Side-chain replacements in a minibinder against a Bacillus cereus group DUF7352 protein

The target was this DUF7352 domain-containing protein, or possibly one domain of it: MYSVWKFVLESQETQMLEVPLGAEILSTETQGDDIVVYALVDTEQTEKEYKDVRVYGTGVPIPDVITEYNFLGTAKFYNGSMMFHVFYK

The starting minibinder had 92 residues: SNRVRVRIKYSNGSEGVVLVDPKTGEVSADNQVNKKAIVDALNRVIEDGAPLPKPFTVEKDLFGLHVKFEYSLTRRGDEYVLVANPTAELLF

Backbone model:
Amino acid sequence: MYSVWKFVLESQETQMLEVPLGAEILSTETQGDDIVVYALVDTEQTEKEYKDVRVYGTGVPIPDVITEYNFLGTAKFYNGSMMFHVFYK
Amino acid sequence: SNRVRVRIKYSNGSEGVVLVDPKTGEVSADNQVNKKAIVDALNRVIEDGAPLPKPFTVEKDLFGLHVKFEYSLTRRGDEYVLVANPTAELLF
């Protein structure tokens, strides 16, 4: 059986996000002071894996390695005065 | 209820409105206002009768950035107006 689960990111530029094995990353958005990620998960899966997540503000220099990542979306903060771009692999 | 209206004006020209309960710290919106600092300031003014504070700064780290907000709070009619001027710099 599948379900969409919410995962709250740490406020760090780089992080490893623990998700059920085989989870499909769907979307990201801002909720309050957090960036969240939604993923489609198999609710019977007991094994975990890690997604390498990176978050950068508009105009922040990004390492060349970012070309190995998938762009997930942009989270609007402070009514649009700051934007954070979310990548994962 | 003790909720007060706070109009928030950002440096990019956008505005938002939140309802704040200065006693409980409840905020009615999902905006990234620095809730603690604003609630503390409103509580002192509304509950303790203190004058409006001078402009103040709140700092936080977000996703590799050090963000500084300079807040100025004023009273306009039956609402408070908060001007929020965020600036950001890279962390080391």

The site combined target strands bearing Ile35, Val55, Phe77, Met82 and Phe84 with loops around Ser11, Gly32, Val60 and Tyr78. Binder Leu62, Phe63, Leu65, Val67 and Phe69 lay against its largely hydrophobic surface, while binder Tyr10, Ser14 and Gln32 met the Tyr78 loop. Nothing was tested at the bench, so all structures and effects on binding are a model's predictions.

Each step was made on, and compared with, the best design so far, called the baseline.

Step 1 was p.Val33Gln/p.Asn34Asp/p.Phe92Arg, all in binder loops. Val33 had grazed target Asp33, and the other two had no stable contacts. The variant outperformed the start in silico and became the baseline. Gln33 hydrogen-bonded to the backbone of target Gly32 and Tyr78 and lay against Phe77, a role initially held by binder Gln32. Asp34 brushed target Tyr78, and Arg92 formed a salt bridge with target Glu13 and a hydrogen bond to the Pro61 backbone. These polar contacts may have helped, though no single replacement could be credited.

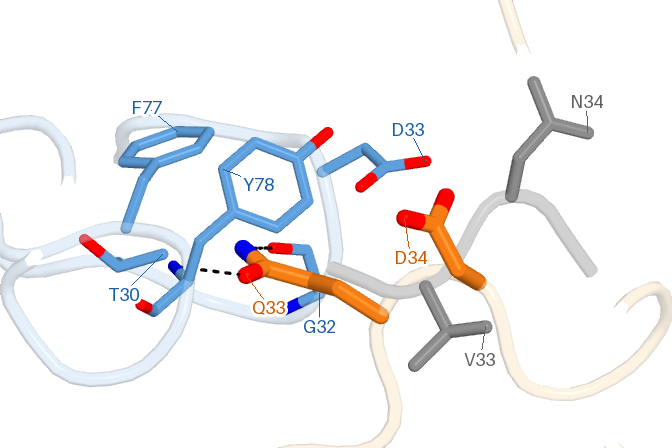
p.Val33Gln/p.Asn34Asp near target Gly32, Asp33, Phe77 and Tyr78, with old side chains gray, new ones orange and target residues blue. Here and below, any dashes link polar atoms that lie close in one sampled model; the text follows the consensus of the predictions, so the two can differ.

Step 2, p.Leu62Phe, changed a strand 3 leucine that rested on target Phe77 and Tyr78. It underperformed the baseline. The ring reached target Phe84 but left Tyr78, and binder Glu15 lost its backbone hydrogen bond to target Asn79, suggesting that the extra bulk shifted the fit.

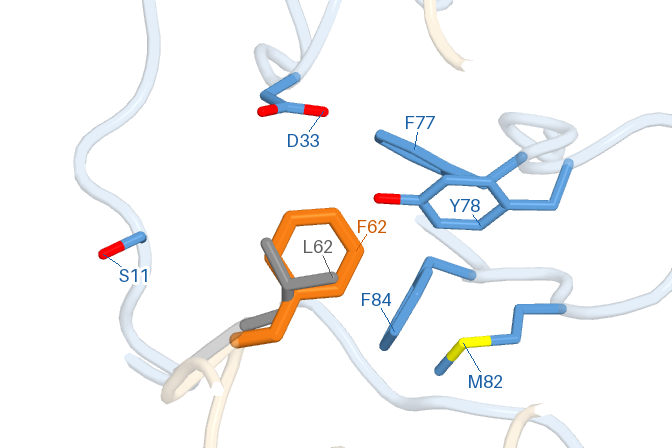
p.Leu62Phe with target Phe77, Tyr78, Met82 and Phe84.

In step 3, p.Lys60Tyr replaced the strand 3 lysine that formed a salt bridge with target Asp33. The result underperformed in silico. Tyr60 packed against target Tyr78 and hydrogen-bonded to it, which apparently did not make up for losing the charge pair.

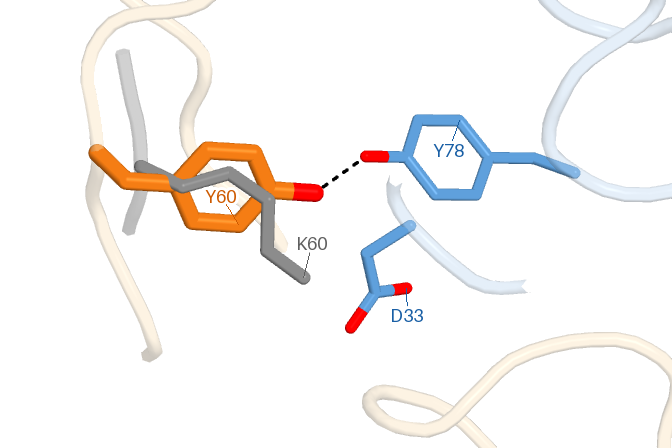
p.Lys60Tyr beside target Asp33 and Tyr78.

Step 4 combined p.Asp34Leu/p.Asp61Asn/p.Leu90Met. Asp34 and strand 3 Asp61 had only skimmed target Tyr78 and Ser11, respectively, while Leu90 on strand 5 leaned on target Val60. This set underperformed. The binder could not be placed reliably, so the contacts offered no way to divide the blame.

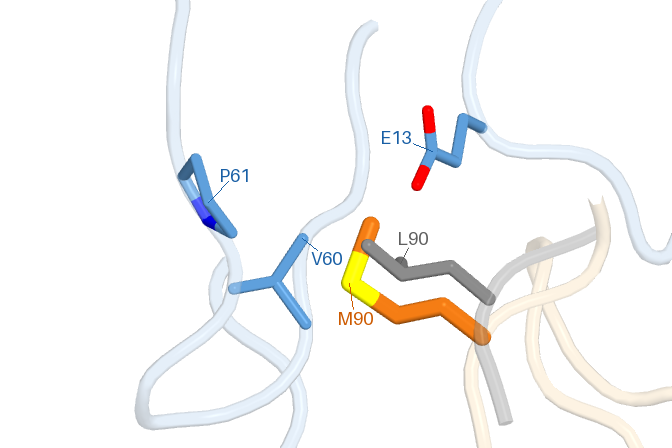
p.Leu90Met near target Glu13, Val60 and Pro61.

Step 5 was p.Asn12Phe/p.Lys60Tyr/p.Phe63Ile. Loop residue Asn12 had touched target Ser81 and hydrogen-bonded to the Gly80 backbone, and Lys60 had paired with target Asp33. Phe63, also in a loop, had nestled among target Ser11, Gln12, Ile35, Val55 and Phe84. The variant underperformed by a wide margin, and its pose was uncertain. Since p.Lys60Tyr alone had cost less, one or both of the other replacements probably added to the damage.

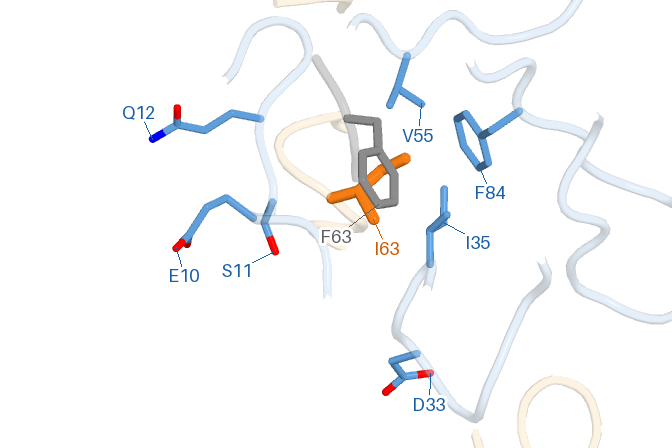
p.Phe63Ile among target Ser11, Gln12, Ile35, Val55 and Phe84.

Step 6, p.Phe63Gln, changed only that phenylalanine, which besides its packing shared a main-chain hydrogen bond with target Ser11. In silico it underperformed badly, with no trustworthy pose. A polar amide was probably a poor substitute for a flat, nonpolar ring against target Ile35, Val55 and Phe84.

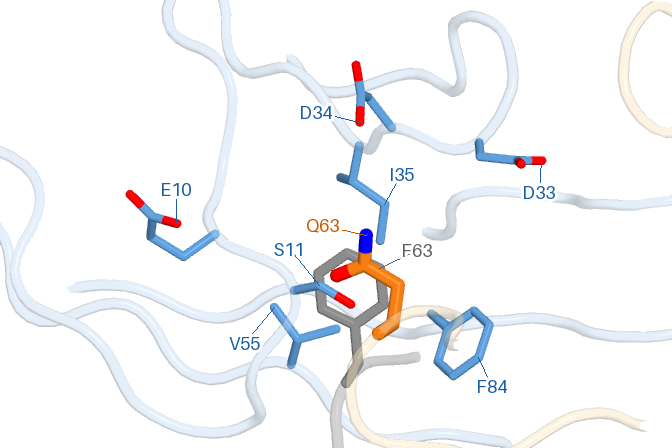
p.Phe63Gln with target Ser11, Ile35, Val55 and Phe84.

With p.Leu62Tyr, step 7 returned to the leucine lying on target Phe77 and Tyr78. The tyrosine variant underperformed, although it kept those partners, reached target Met82 and Phe84, and hydrogen-bonded to Asp33 and Tyr78. The contacts did not explain the loss, but both aromatic replacements were consistent with a space better shaped for leucine.

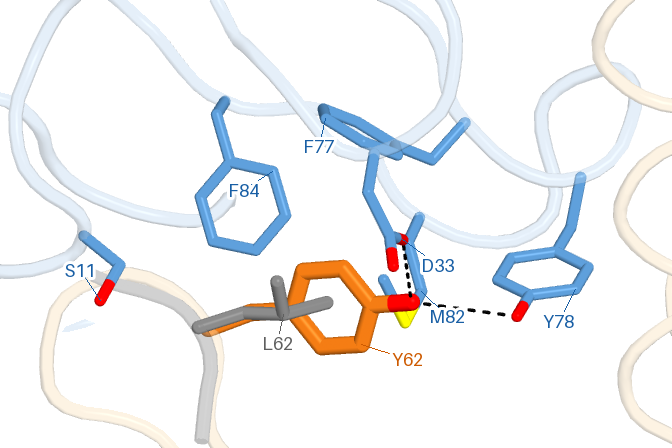
p.Leu62Tyr with target Asp33, Phe77, Tyr78, Met82 and Phe84.

Step 8 made p.Arg92Lys at the binder's C terminus, where arginine engaged target Glu13 and the Pro61 backbone. Lysine underperformed arginine in silico. It kept the positive charge but held no lasting contact, perhaps because its amine could not span both partners as the broad guanidinium group had.

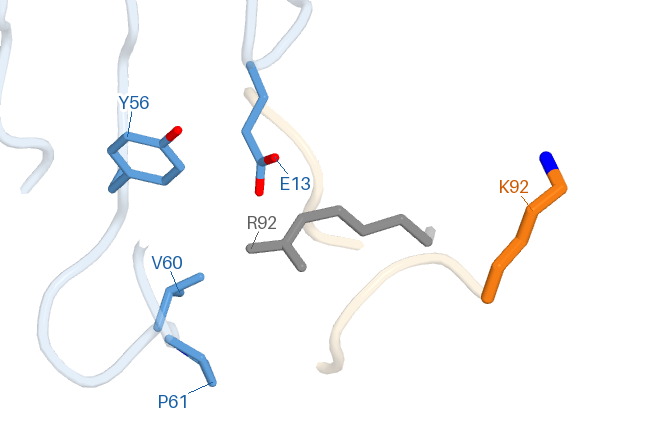
p.Arg92Lys near target Glu13, Tyr56, Val60 and Pro61.

In step 9, p.Tyr10Lys replaced a strand 1 ring that lay across target Tyr78, Asn79 and Ser81. The design underperformed heavily, and no dependable pose emerged. The tyrosine likely gave that target loop a broad resting surface that a flexible, charged chain could not supply.

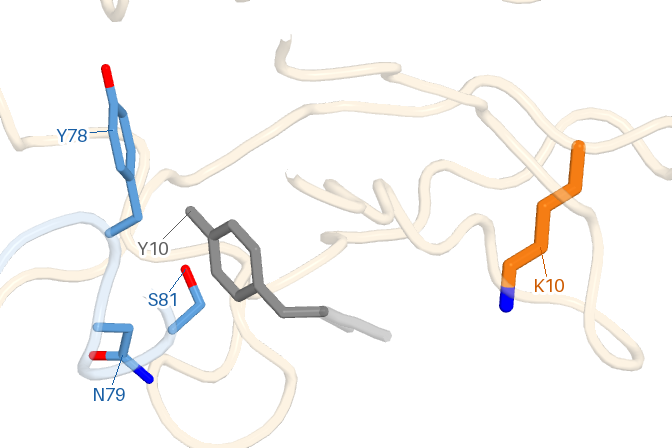
p.Tyr10Lys laid onto the earlier design's pose, with target Tyr78, Asn79 and Ser81.

Step 10 was p.Gly64Arg, at a loop glycine in glancing contact with target Ser11, Gln12 and Glu13. It underperformed the baseline and left the binding geometry unresolved. Despite the nearby target glutamate, this position may have needed glycine's small size or backbone freedom more than a complementary charge.

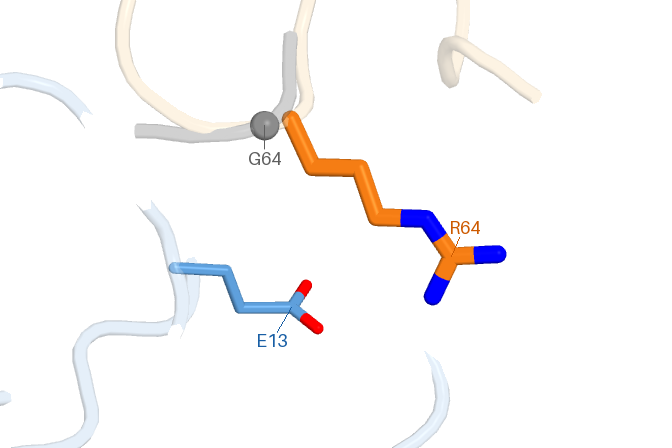
p.Gly64Arg beside target Glu13.

Step 11, p.Gln33Arg, altered the loop glutamine that bridged the backbones of target Gly32 and Tyr78. The variant underperformed in silico. Arg33 lay against target Thr30 and Gly32 and hydrogen-bonded to the Lys76 backbone, giving up Phe77 and Tyr78. Glutamine's shorter amide, which can both donate and accept hydrogen bonds, seemed the better match.

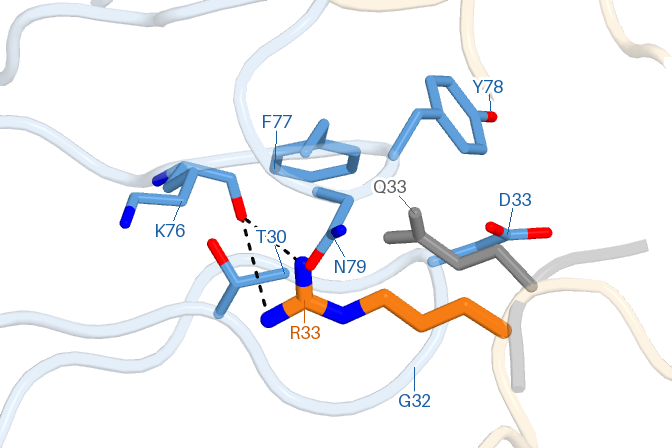
p.Gln33Arg with target Thr30, Gly32, Lys76, Phe77 and Tyr78.

For step 12, p.Phe63Arg replaced the ring seated against target Ile35, Val55 and Phe84. It greatly underperformed, and the complex could not be modelled with confidence. Burying a charge among nonpolar groups is costly, and every replacement tried here fitted a preference for a large hydrophobic ring.

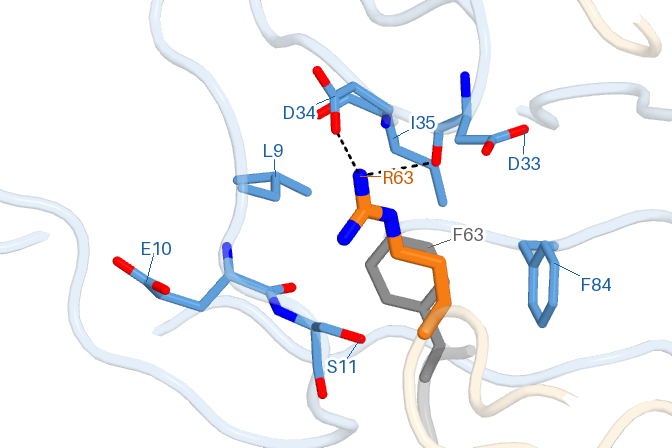
p.Phe63Arg near target Ser11, Asp33, Ile35 and Phe84.

Step 13 applied p.Gly64Tyr to the glycine skirting the target's Ser11 loop. The design underperformed severely in silico, with no reliable placement. Together with the arginine result, this suggested that bulky side chains crowded the site or distorted the binder loop carrying Phe63.

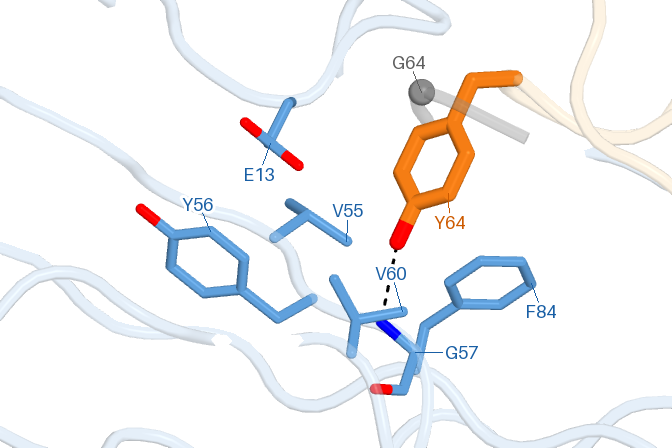
p.Gly64Tyr with target Glu13, Val55, Tyr56, Val60 and Phe84.

Step 14 combined p.Ser14Lys/p.Asp61Leu/p.Leu90Phe. Ser14 on strand 2 had hydrogen-bonded to the backbone of target Asn79, Asp61 had grazed target Ser11, and Leu90 had touched target Val60. The trio underperformed by a large margin and gave an uncertain pose. Losing the serine's hydrogen bond was one plausible cause, but the effects could not be separated.

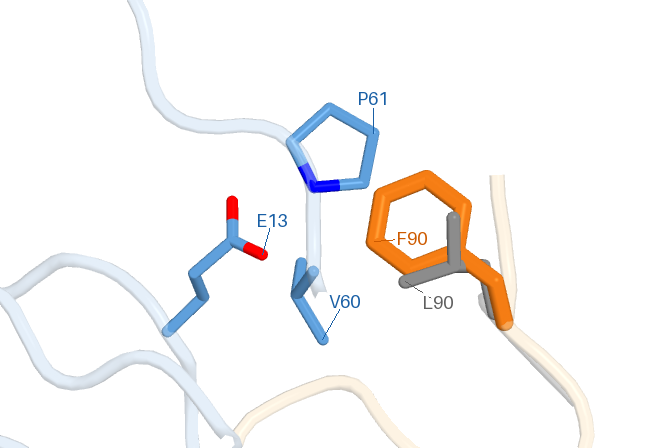
p.Leu90Phe near target Glu13, Val60 and Pro61.

In step 15, p.Leu90Gly removed the side chain resting on target Val60. The variant roughly matched the baseline in silico and was not kept. Gly90 made no persistent contact and binder Arg92 lost its partners, while binder Asp61 and Phe63 gained backbone hydrogen bonds to target Ser11. Either those gains compensated, or this edge of the interface mattered less than step 8 had implied.

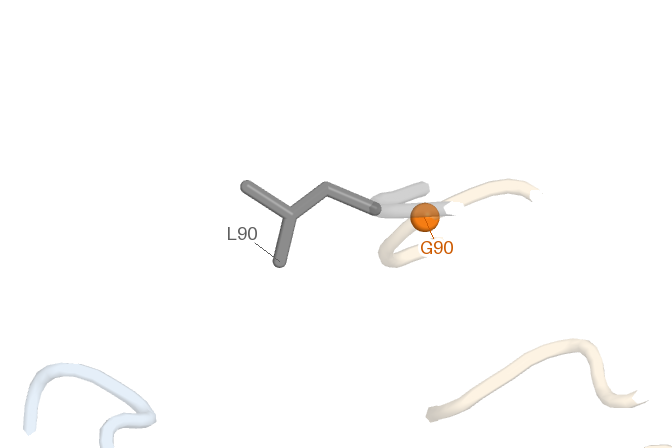
p.Leu90Gly, with the old binder laid onto the new pose.

Step 16, p.Asn31Trp, enlarged a loop residue that scarcely reached target Asn79. It performed on a par with the baseline, which stayed in place. Trp31 and binder Asp34 both settled against target Tyr78, but Asp34 also neared the like-charged target Asp33, and binder Asn12 lost its hydrogen bond to target Gly80. The gains and losses may have cancelled.

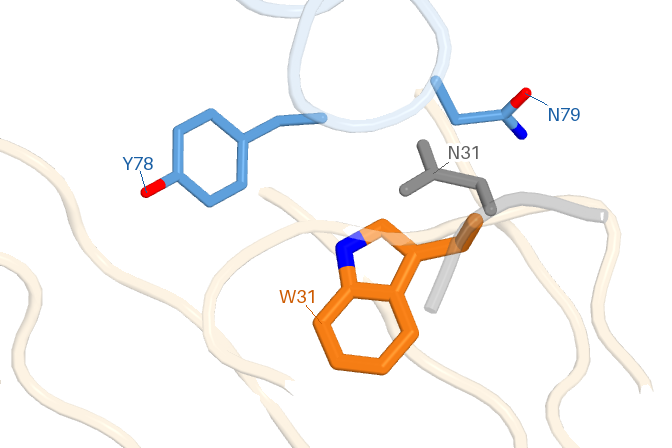
p.Asn31Trp beside target Tyr78 and Asn79.

Step 17 was p.Gln32Leu, at a loop glutamine that had no regular target partner in the baseline. It outperformed by a wide margin in silico and was carried forward. Leu32 only brushed target Gly32, so direct contact did not explain the gain. Elsewhere, binder Ser14 gained a hydrogen bond to target Asn79, and binder Asp34 made a backbone hydrogen bond to target Asp33 despite their like charges, while binder Tyr10, Asn12 and Gln33 shed some contact. Leucine may have acted indirectly, by changing how its loop sat.

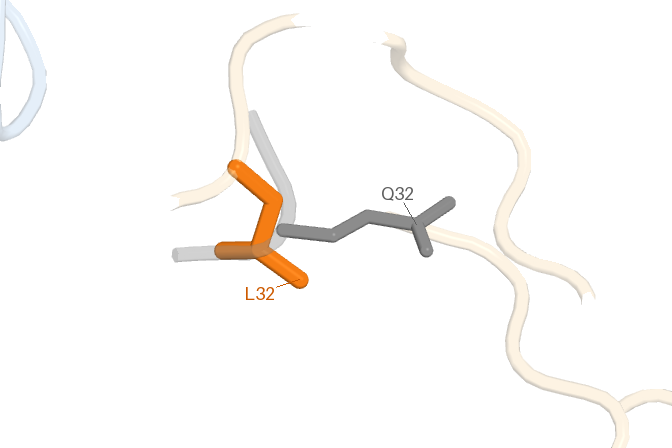
p.Gln32Leu, with no target residue close enough to be drawn.

Step 18, p.Phe69Val, changed a strand 4 ring that lay on target Tyr78 and Met82. The variant outperformed in silico and became the baseline. Val69 kept only Tyr78, but binder Pro86 now met that tyrosine too, and binder Arg92 packed against target Glu13. The smaller, strand-favoring valine may have let the binder's sheet settle closer.

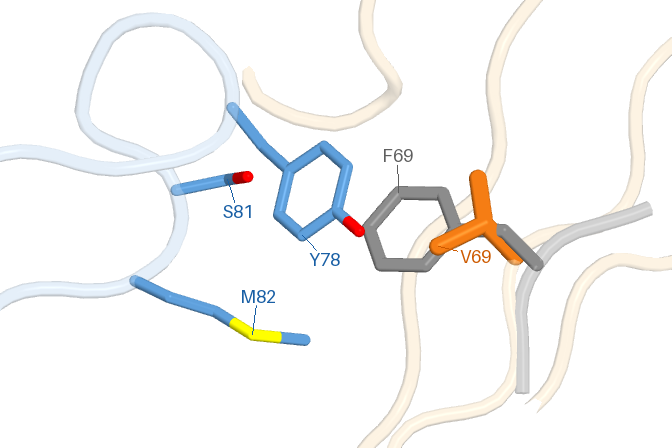
p.Phe69Val with target Tyr78, Ser81 and Met82.

The best design overall carried p.Gln32Leu/p.Val33Gln/p.Asn34Asp/p.Phe69Val/p.Phe92Arg. It far outperformed the start in silico, and its interface was predicted with confidence.

Its sequence was: SNRVRVRIKYSNGSEGVVLVDPKTGEVSADNLQDKKAIVDALNRVIEDGAPLPKPFTVEKDLFGLHVKVEYSLTRRGDEYVLVANPTAELLR

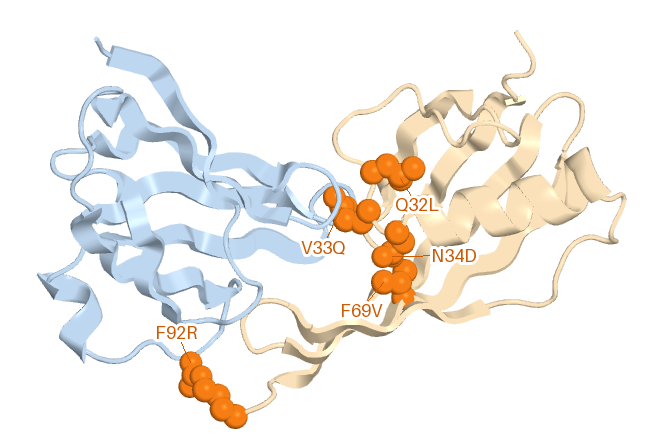
The whole final complex, with the target pale blue, the binder pale orange and side chains that differ from the start as orange spheres.

Overall, the predictions favored a closely fitted hydrophobic center. The clearest preferences were for aromatic rings at binder Phe63, against target Ile35, Val55 and Phe84, and at binder Tyr10, against target Tyr78 and Asn79. Around them, modest aliphatic side chains did well, with Leu62 on target Phe77 and Val69 on target Tyr78. Binder Leu65 and Val67 covered target Phe84 and Met82 but were never varied. Leucine was strongly favored over glutamine at binder position 32, despite making little contact.

At the rim, the predictions favored specific polar partners: binder Gln33 for the backbone of target Gly32 and Tyr78, binder Lys60 for target Asp33 and, less certainly, binder Arg92 for target Glu13. Binder positions 31 and 90 tolerated tryptophan and glycine, respectively. The binder replacements to avoid were polar or charged residues at 63, lysine at 10 or 92, arginine at 33, aromatic rings at 60 or 62, and bulky residues in place of Gly64.